Designing a nanobody against elongation factor 1-beta

The target is elongation factor 1-beta from a Thermoplasmatales archaeon, possibly a single domain of it: MGKVAIKFKLMPSDVSLNLESIKEQADKIMPHYAKIVKKEISPVAFGLKALFLTVVMPDQSPDEIVEKLEKIEGIESVTVEEVGLI

The starting nanobody, numbered sequentially along its chain, is: QVQLVESGGGLVQPGGSLRLSCAASGSISSNSVMGWYRQAPGKQRELVAHITREGRTYYADSVKGRFTISRDNAKNTVYLQMNSLKPEDTAVYYCNEYDWEKWLNSTNSIRESASWGQGTQVTVSS

Structure prediction before any mutation:
């Protein structure tokens, strides 16, 4: 089974959320078949930043990862931004 | 540098088929991934399919079962067989190529990392 890299965008519900602390929580909730290889905090709108996670995983649905990340306290939404073969 | 030239676009009725080709030239690495994106007017360019040199494929959900990507490494050419075409498949189709290792070691998106062709128009209309 081949692998893909998927970039997820995590949007906070509040501009004051400490996205650095969310990086560690993301590691803890990641299923064993997936590995976060990049973590980036970047502006997405005036006054608002998002956390971007690039995850290497088998070529399968990202829905489990989306559901787990959406349950992190303070995260309003999780979307798939990009999918690449590796 | 990789140069890409697409061909095979055209006008077709719903339910019809088209086959796109993309010839690549230049320095193509062992980590090369080739693919097709498409862009409808007023929309962002979206992934259609990718293929590795080893023949592993990835398809967008909207085209699974209808489109088939294939690759001839000897000719450095990638193909997209499009069957059961729908009006919503109308777009300019772009071939691209990226090195997956360079992409993952950068801060760029695939779109920023890739080489792109000039595009070929596909129109599905009755």
């Amino acid at each position: 089974m081949g692998k893909v890299a998927i970039k997820f965008k995590l949007m906070p519900s509040d501009v004051s959320l400490n996205l650095e602390s969310i990086k560690e929580q993301a590691d803890k909730i990641m299923p064993h078949y997936a590995k976060i290889v990049k973590k980036e905090i970047s502006p997405v709108a005036f006054g608002l930043k998002a956390l971007f996670l690039t995850v290497v995983m088998p070529d399968q649905s990202p829905d489990e990862i989306v559901e787990k990340l959406e349950k992190i306290e303070g995260i309003e939404s999780v979307t798939v931004e990009e999918v690449g073969l590796i | 540098q990789v140069q890409l030239v697409e061909s095979g676009g055209g006008l077709v009725q719903p339910g019809g088929s088209l086959r796109l080709s993309c010839a690549a030239s230049g320095s193509i690495s062992s980590n090369s991934v080739m693919g097709w994106y498409r862009q409808a007017p007023g929309k962002q360019r979206e992934l259609v399919a990718h293929i590795t040199r080893e023949g592993r494929t990835y398809y967008a959900d909207s085209v699974k079962g209808r489109f088939t990507i294939s690759r001839d490494n000897a000719k450095n050419t990638v193909y997209l067989q499009m069957n059961s075409l729908k009006p919503e498949d109308t777009a300019v189709y772009y071939c691209n190529e990226y090195d997956w290792e360079k992409w993952l070691n950068s801060t760029n998106s695939i779109r920023e990392s890739a080489s792109w062709g000039q595009g070929t128009q596909v129109t599905v209309s009755s």

All structures and outcomes here are computed predictions that have not been tested experimentally.

1. What does Tyr58Arg in the binder's CDR2 do? Result: The variant outperforms the start in silico and becomes the working design. Tyr58 rests against target Val83 and Leu85. Arginine keeps those contacts and adds a salt bridge to target Asp59, which probably outweighs the contact lost between binder Leu104 and target Ile86.

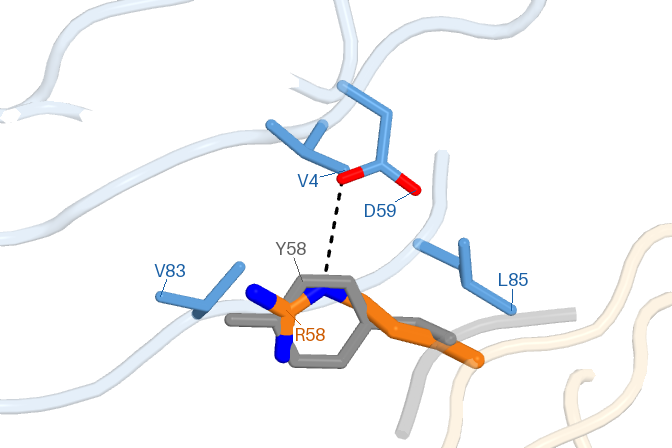
Tyr58Arg beside target Asp59, Val83 and Leu85, with the old side chain gray, the new one orange and target residues blue. Throughout, dashed lines are the polar contacts of just the one model drawn; only those that persist from model to model count as bonds in the text.

2. How does Ile110Arg in CDR3 fare? Result: It is predicted to destabilize the complex severely, so Ile110 stays. Isoleucine lies against target Glu82 and hydrogen-bonds to it through the backbone. Arginine still touches Glu82 but loses that bond and forms no salt bridge, despite the opposite charges.

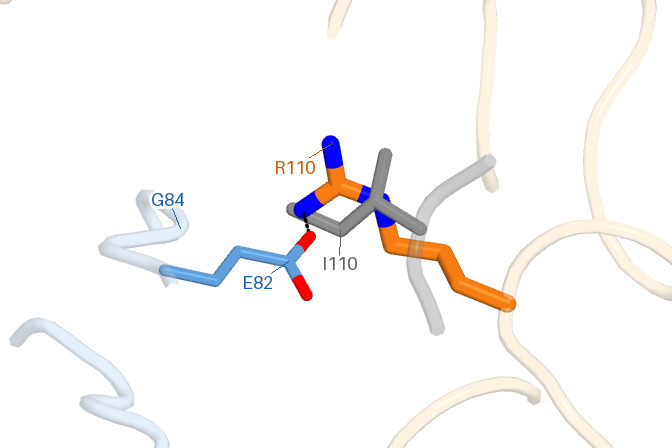
Ile110Arg near target Glu82 and Gly84, with the old binder laid onto the new pose.

3. What follows from combining Arg56Phe in CDR2 with Trp103Asn and Ile110Phe in CDR3? Result: Predicted binding is greatly reduced, and the changes are dropped. No reliable binding arrangement emerges. Previously, Arg56 bonded to the backbone of target Lys3 and Ile86, Trp103 covered target Ala5, Glu82, Gly84 and Ile86, and Ile110 held Glu82. Losing Trp103's broad ring may matter, but no change is isolated.

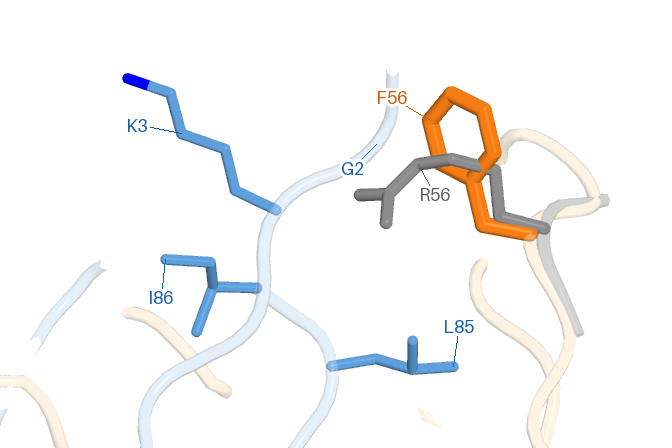
Arg56Phe near target Gly2, Lys3, Leu85 and Ile86, with the variant laid onto the earlier pose.

4. How do Ile51Tyr, Thr52His and Arg56Lys, all in CDR2, work together? Result: The variant underperforms in silico and is set aside. Tyr51 loses isoleucine's faint contact with target Leu85. His52 keeps threonine's contact with Leu85 and adds packing and a backbone bond to target Ile86. Lys56 still meets target Gly2 but lacks arginine's hydrogen bonds. That loss could contribute, though the effects cannot be separated.

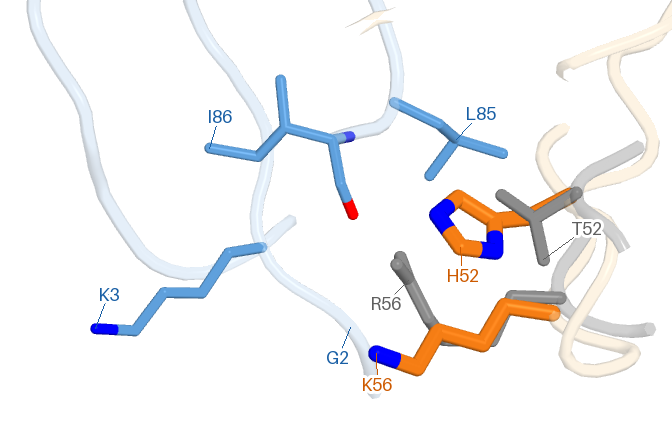
Arg56Lys and Thr52His beside target Gly2, Lys3, Leu85 and Ile86.

5. What is the effect of Leu104Phe in CDR3? Result: The variant is expected to be a weaker binder, so leucine remains. Leucine touches target Val56, while phenylalanine also reaches target Ala5 and Val37. The wider contact does not explain the decline; perhaps the rigid ring fits this nonpolar patch awkwardly.

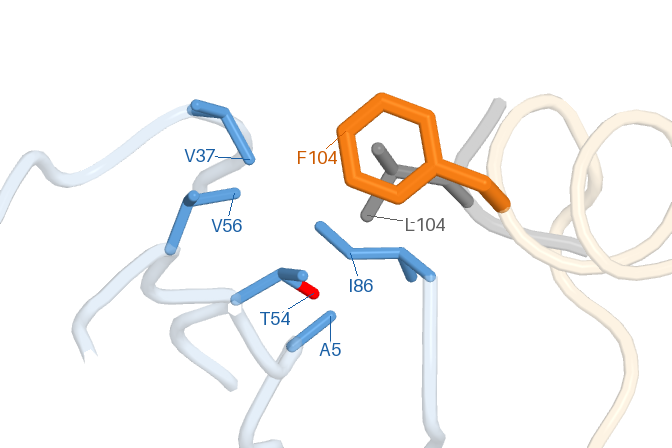
Leu104Phe among target Ala5, Val37, Thr54, Val56 and Ile86.

6. What happens with Thr52Ser and Arg56Trp in CDR2, plus Asn108Ser in CDR3? Result: Predicted binding is improved, and all three enter the working design. Ser52 largely withdraws from target Leu85. Trp56 gives up arginine's hydrogen bonds and lies against target Met1 and Gly2. Where Asn108 only grazed target Glu82, Ser108 bonds through its backbone to target Lys7, as binder Trp103 and Ser106 now do. Binder Leu104 also reaches target Val37. Better seating of CDR3 may explain the gain, but credit belongs to the set.

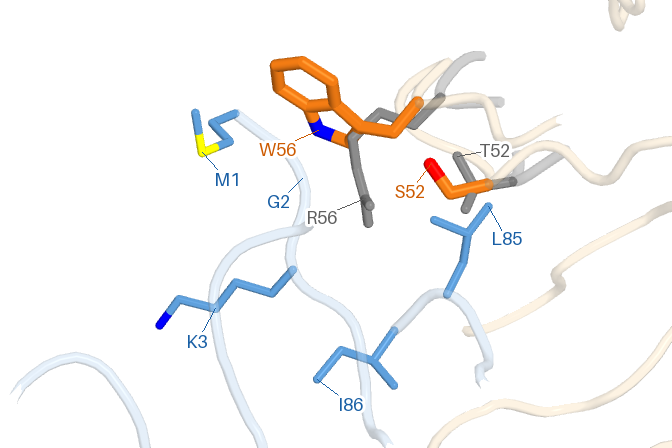
Arg56Trp and Thr52Ser beside target Met1, Gly2, Lys3, Leu85 and Ile86.

7. How does Leu104Phe behave in this new background? Result: It again underperforms in silico and is not kept. Phenylalanine retains leucine's contacts with target Val37 and Val56 and adds target Ala5 and Thr54, while binder Asn105 gains a backbone bond to target Lys38. Touching more of the target evidently need not mean fitting it better.

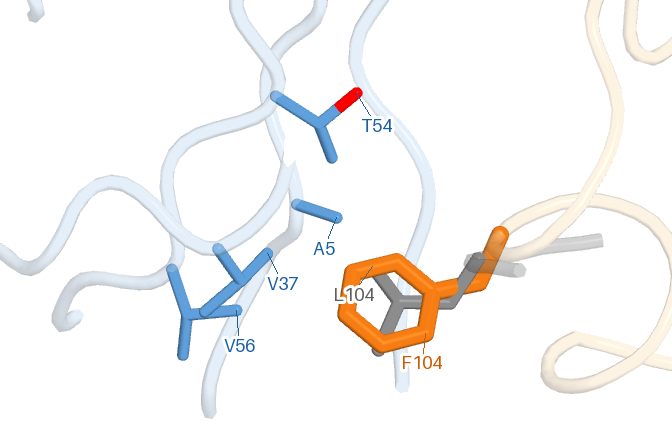
Leu104Phe among target Ala5, Val37, Thr54 and Val56.

8. What comes of Trp56Thr in CDR2 with Trp103Glu and Ser108Tyr in CDR3? Result: The combination is predicted to be highly damaging and is discarded. The model cannot place the binder confidently. The changes remove the ring lying on target Met1 and Gly2, alter a residue bonded to target Lys7, and put a negative charge where Trp103 bonded to target Glu82. Repulsion is plausible, but any of the changes could be responsible.

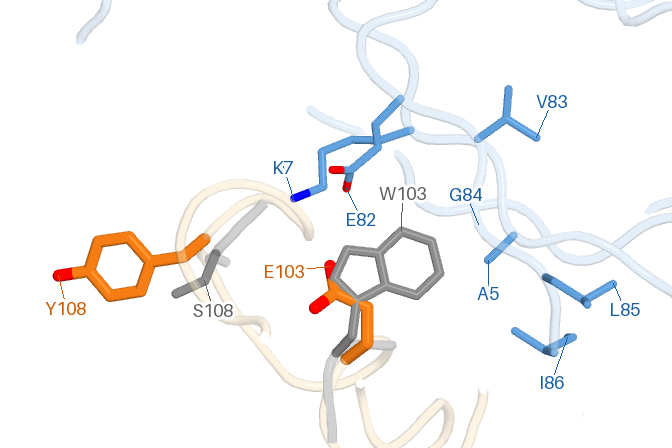
Trp103Glu and Ser108Tyr near target Ala5, Lys7 and the stretch from Glu82 to Ile86.

9. How does CDR3 respond to Tyr98His, Leu104Gln and Ser106Lys? Result: The variant is expected to be a much weaker binder, and the working design stands. Its position on the target is uncertain. Tyr98 had bonded to target Leu85's backbone, Leu104 touched target Val37 and Val56, and Ser106 bonded to target Lys7. A polar group on the valines or a positive charge near Lys7 could be unfavorable, though neither is tested alone.

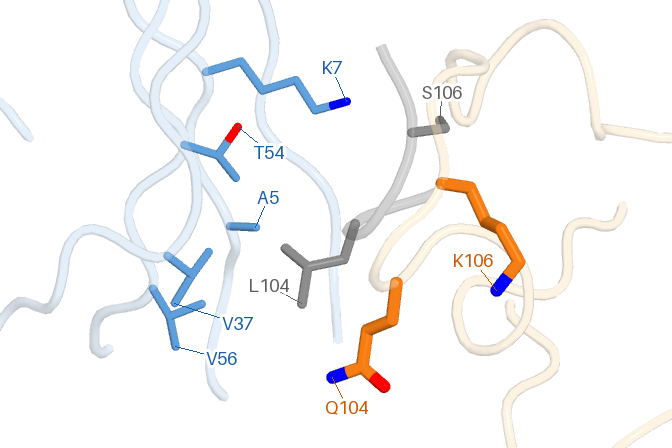
Leu104Gln and Ser106Lys near target Ala5, Lys7, Val37, Thr54 and Val56, with the variant laid onto the earlier pose.

10. What does Trp100Met in CDR3 do? Result: Predicted binding is reduced, so Trp100 is retained. Both side chains rest on target Ile86, so the contacts offer no clear explanation. A broad, rigid ring may cover that residue or support the loop better than flexible methionine.

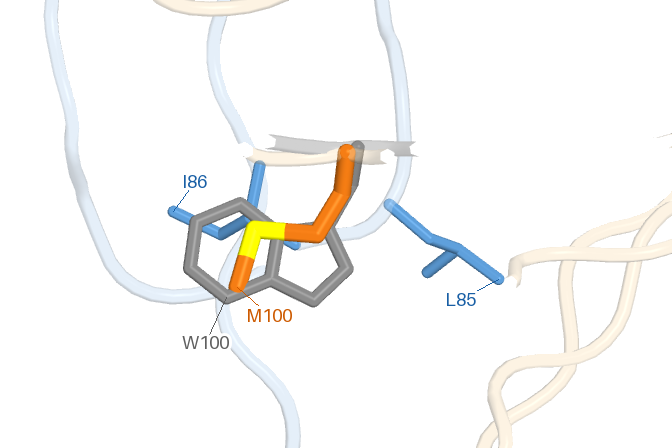
Trp100Met beside target Leu85 and Ile86.

11. What happens when Arg58Asp reverses a charge in CDR2? Result: The change is predicted to destabilize the complex, and Arg58 stays. Aspartate loses the salt bridge to target Asp59 and the packing on target Val83, and only brushes target Leu85. Together with variant 1, this suggests that length and positive charge both help here.

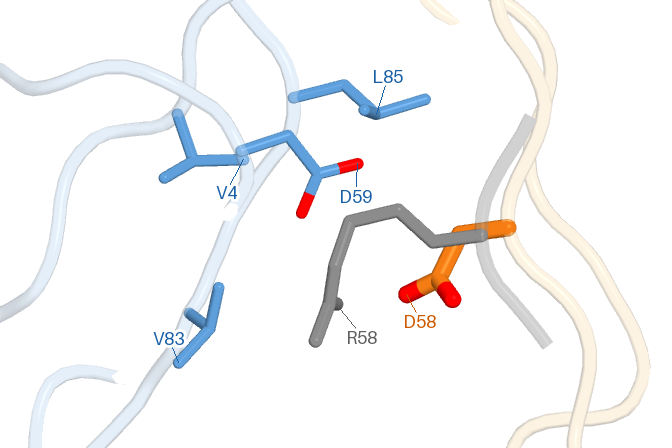
Arg58Asp near target Val4, Asp59, Val83 and Leu85.

12. How does Ser109Gly in CDR3 compare? Result: Predicted binding is essentially unchanged, and serine is kept. Either residue only skims target Glu82, so the side chain probably contributes little. Elsewhere, binder Leu104 shifts from target Val37 and Val56 to Ala5 and Ile86, and binder Asn105 bonds to target Lys38, with no evident net effect.

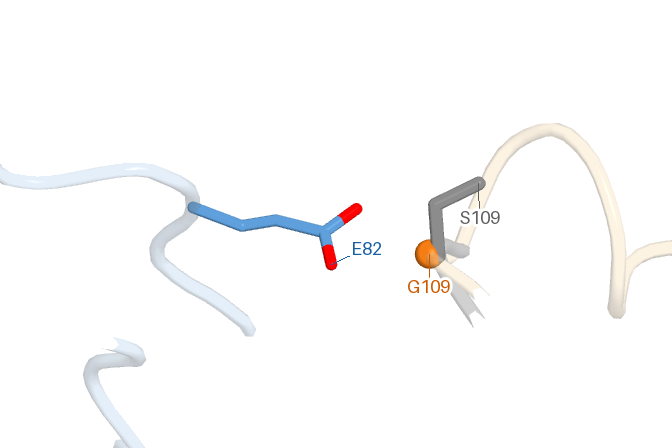
Ser109Gly beside target Glu82.

13. What is the effect of Ser106Glu in CDR3? Result: The variant underperforms in silico and is not adopted. Serine's backbone bonds to target Lys7, whereas glutamate finds no lasting partner, despite that positive charge. Binder Trp103 also loses Lys7, while binder Leu104 and Thr107 gain backbone bonds to target Lys38. The loop appears to settle less favorably.

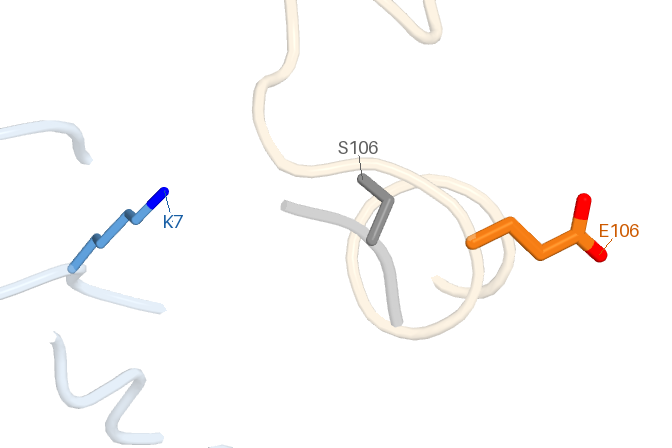
Ser106Glu near target Lys7.

14. How does Ser52Arg in CDR2 fare? Result: It is predicted to be damaging, so Ser52 remains. Serine hardly reaches target Leu85, while arginine lies against Leu85 and Ile86 and bonds to Ile86's backbone. However, binder Trp103 loses its bond to target Lys7, suggesting that bulk here disturbs the fit elsewhere.

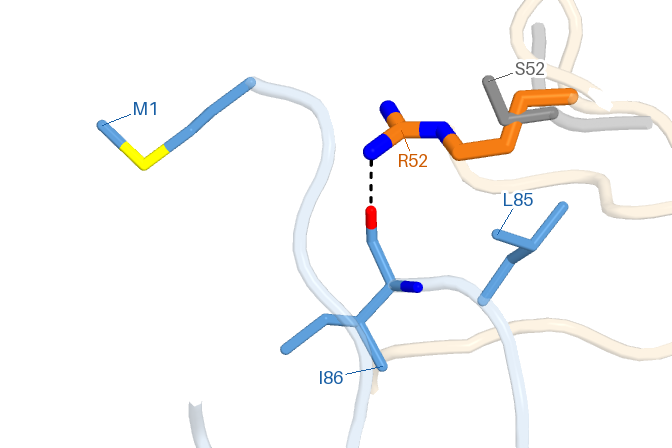
Ser52Arg near target Met1, Leu85 and Ile86.

15. What follows from His50Leu in CDR2? Result: A weaker binder is expected, and His50 is kept. Leucine preserves histidine's contact with target Leu85 and adds target Gly84. The contacts leave the decline unexplained, although a flat ring may suit this space better.

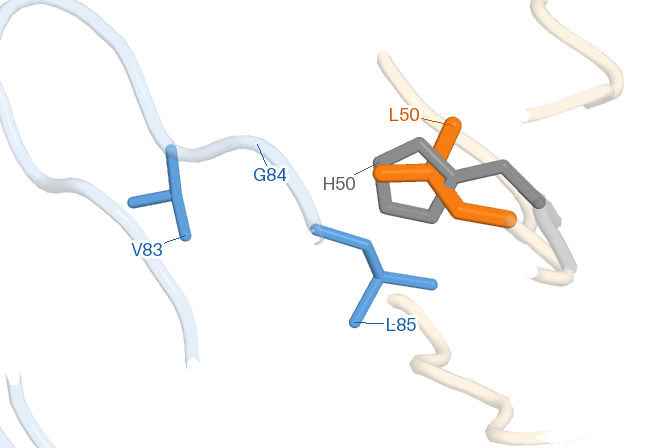
His50Leu beside target Val83, Gly84 and Leu85.

16. What does Leu104Ile in CDR3 do? Result: The change is predicted to be advantageous and joins the working design. Isoleucine trades leucine's contacts with target Val37 and Val56 for one with target Thr54. Since bulkier phenylalanine does worse even when it reaches Thr54, the benefit may come from isoleucine's compact shape, branched close to the backbone.

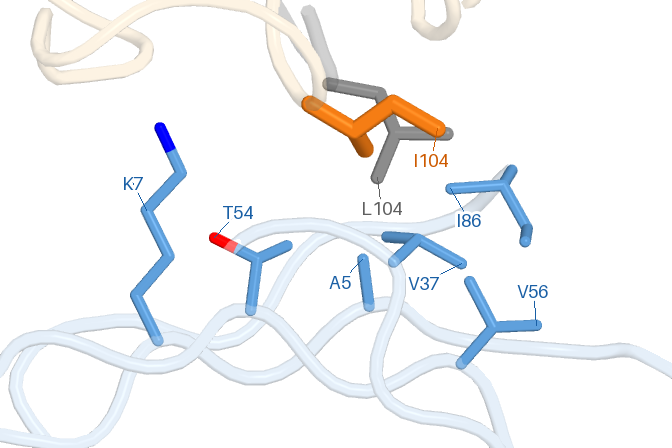
Leu104Ile among target Ala5, Lys7, Val37, Thr54, Val56 and Ile86.

17. How does Tyr98Leu in CDR3 compare? Result: It is predicted to be tolerated but brings no gain, so Tyr98 stays. Leucine loses tyrosine's hydrogen bond to target Leu85's backbone and makes no stable contact, while binder His50 picks up target Gly84. That hydrogen bond appears dispensable.

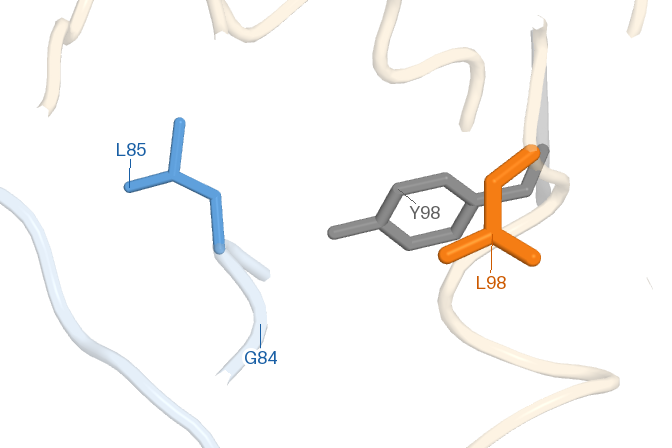
Tyr98Leu near target Gly84 and Leu85.

18. What comes of Ser109Tyr in CDR3? Result: Predicted binding is about the same, and Ser109 is retained. Serine only grazes target Glu82, whereas tyrosine lies on target Glu81 and Glu82 and hydrogen-bonds to Glu81. Binder His50 again reaches target Gly84. Contacts with these glutamates may merely replace equally good ones with water.

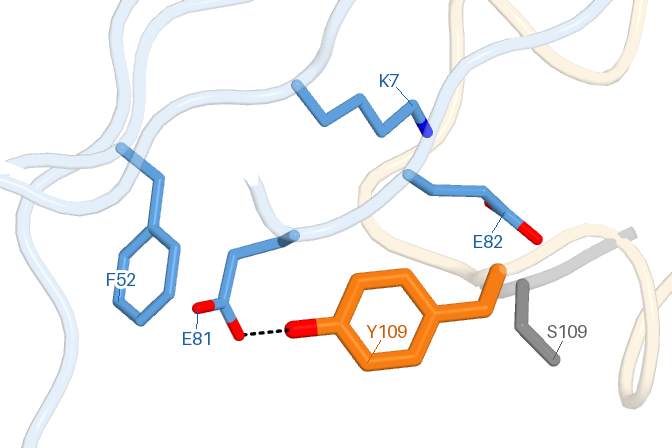
Ser109Tyr near target Lys7, Phe52, Glu81 and Glu82.

The best design is variant 16, which carries Thr52Ser, Arg56Trp, Tyr58Arg, Leu104Ile and Asn108Ser. It far outperforms the start in silico, and its interface is modelled with confidence.

Its sequence is: QVQLVESGGGLVQPGGSLRLSCAASGSISSNSVMGWYRQAPGKQRELVAHISREGWTRYADSVKGRFTISRDNAKNTVYLQMNSLKPEDTAVYYCNEYDWEKWINSTSSIRESASWGQGTQVTVSS

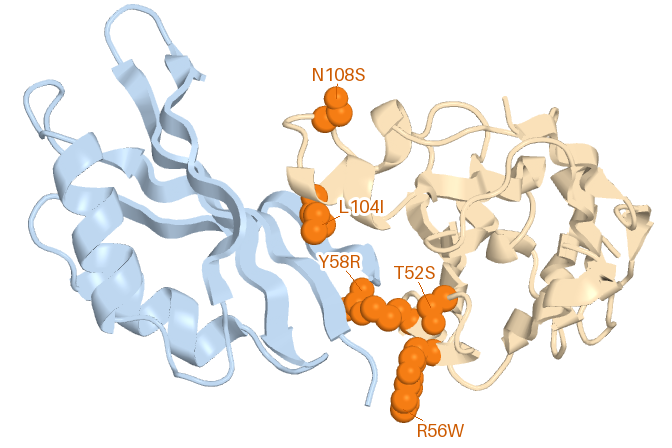
The final complex, with the target pale blue, the binder pale orange and side chains that differ from the start as orange spheres.

The predictions favor a binder that covers the target's C-terminal stretch, Glu82 to Ile86, and the neighboring strands. Binder Val33, His50 and Arg58 gather around target Leu85, and Trp100 covers target Ile86. Position 58 favors a long, positive side chain that reaches target Asp59, while positions 50 and 100 prefer their rings to the aliphatic replacements tried. Small Ser52 and broad Trp56, the latter on target Met1 and Gly2, are supported as part of a set with Ser108.

In CDR3, the predictions favor compact, nonpolar Ile104 against target Thr54, Ile110 with its backbone bond to target Glu82, and Ser106 and Ser108 with backbones bonded to target Lys7. Trp103 spans target Ala5, Lys7, Glu82 and Gly84 and looks central, though it is never changed alone. Binder positions 98 and 109 allow some freedom. The predictions argue against arginine at binder positions 52 and 110, acidic residues at 58 and 106, and phenylalanine at 104, and they give little reason to add contacts for their own sake.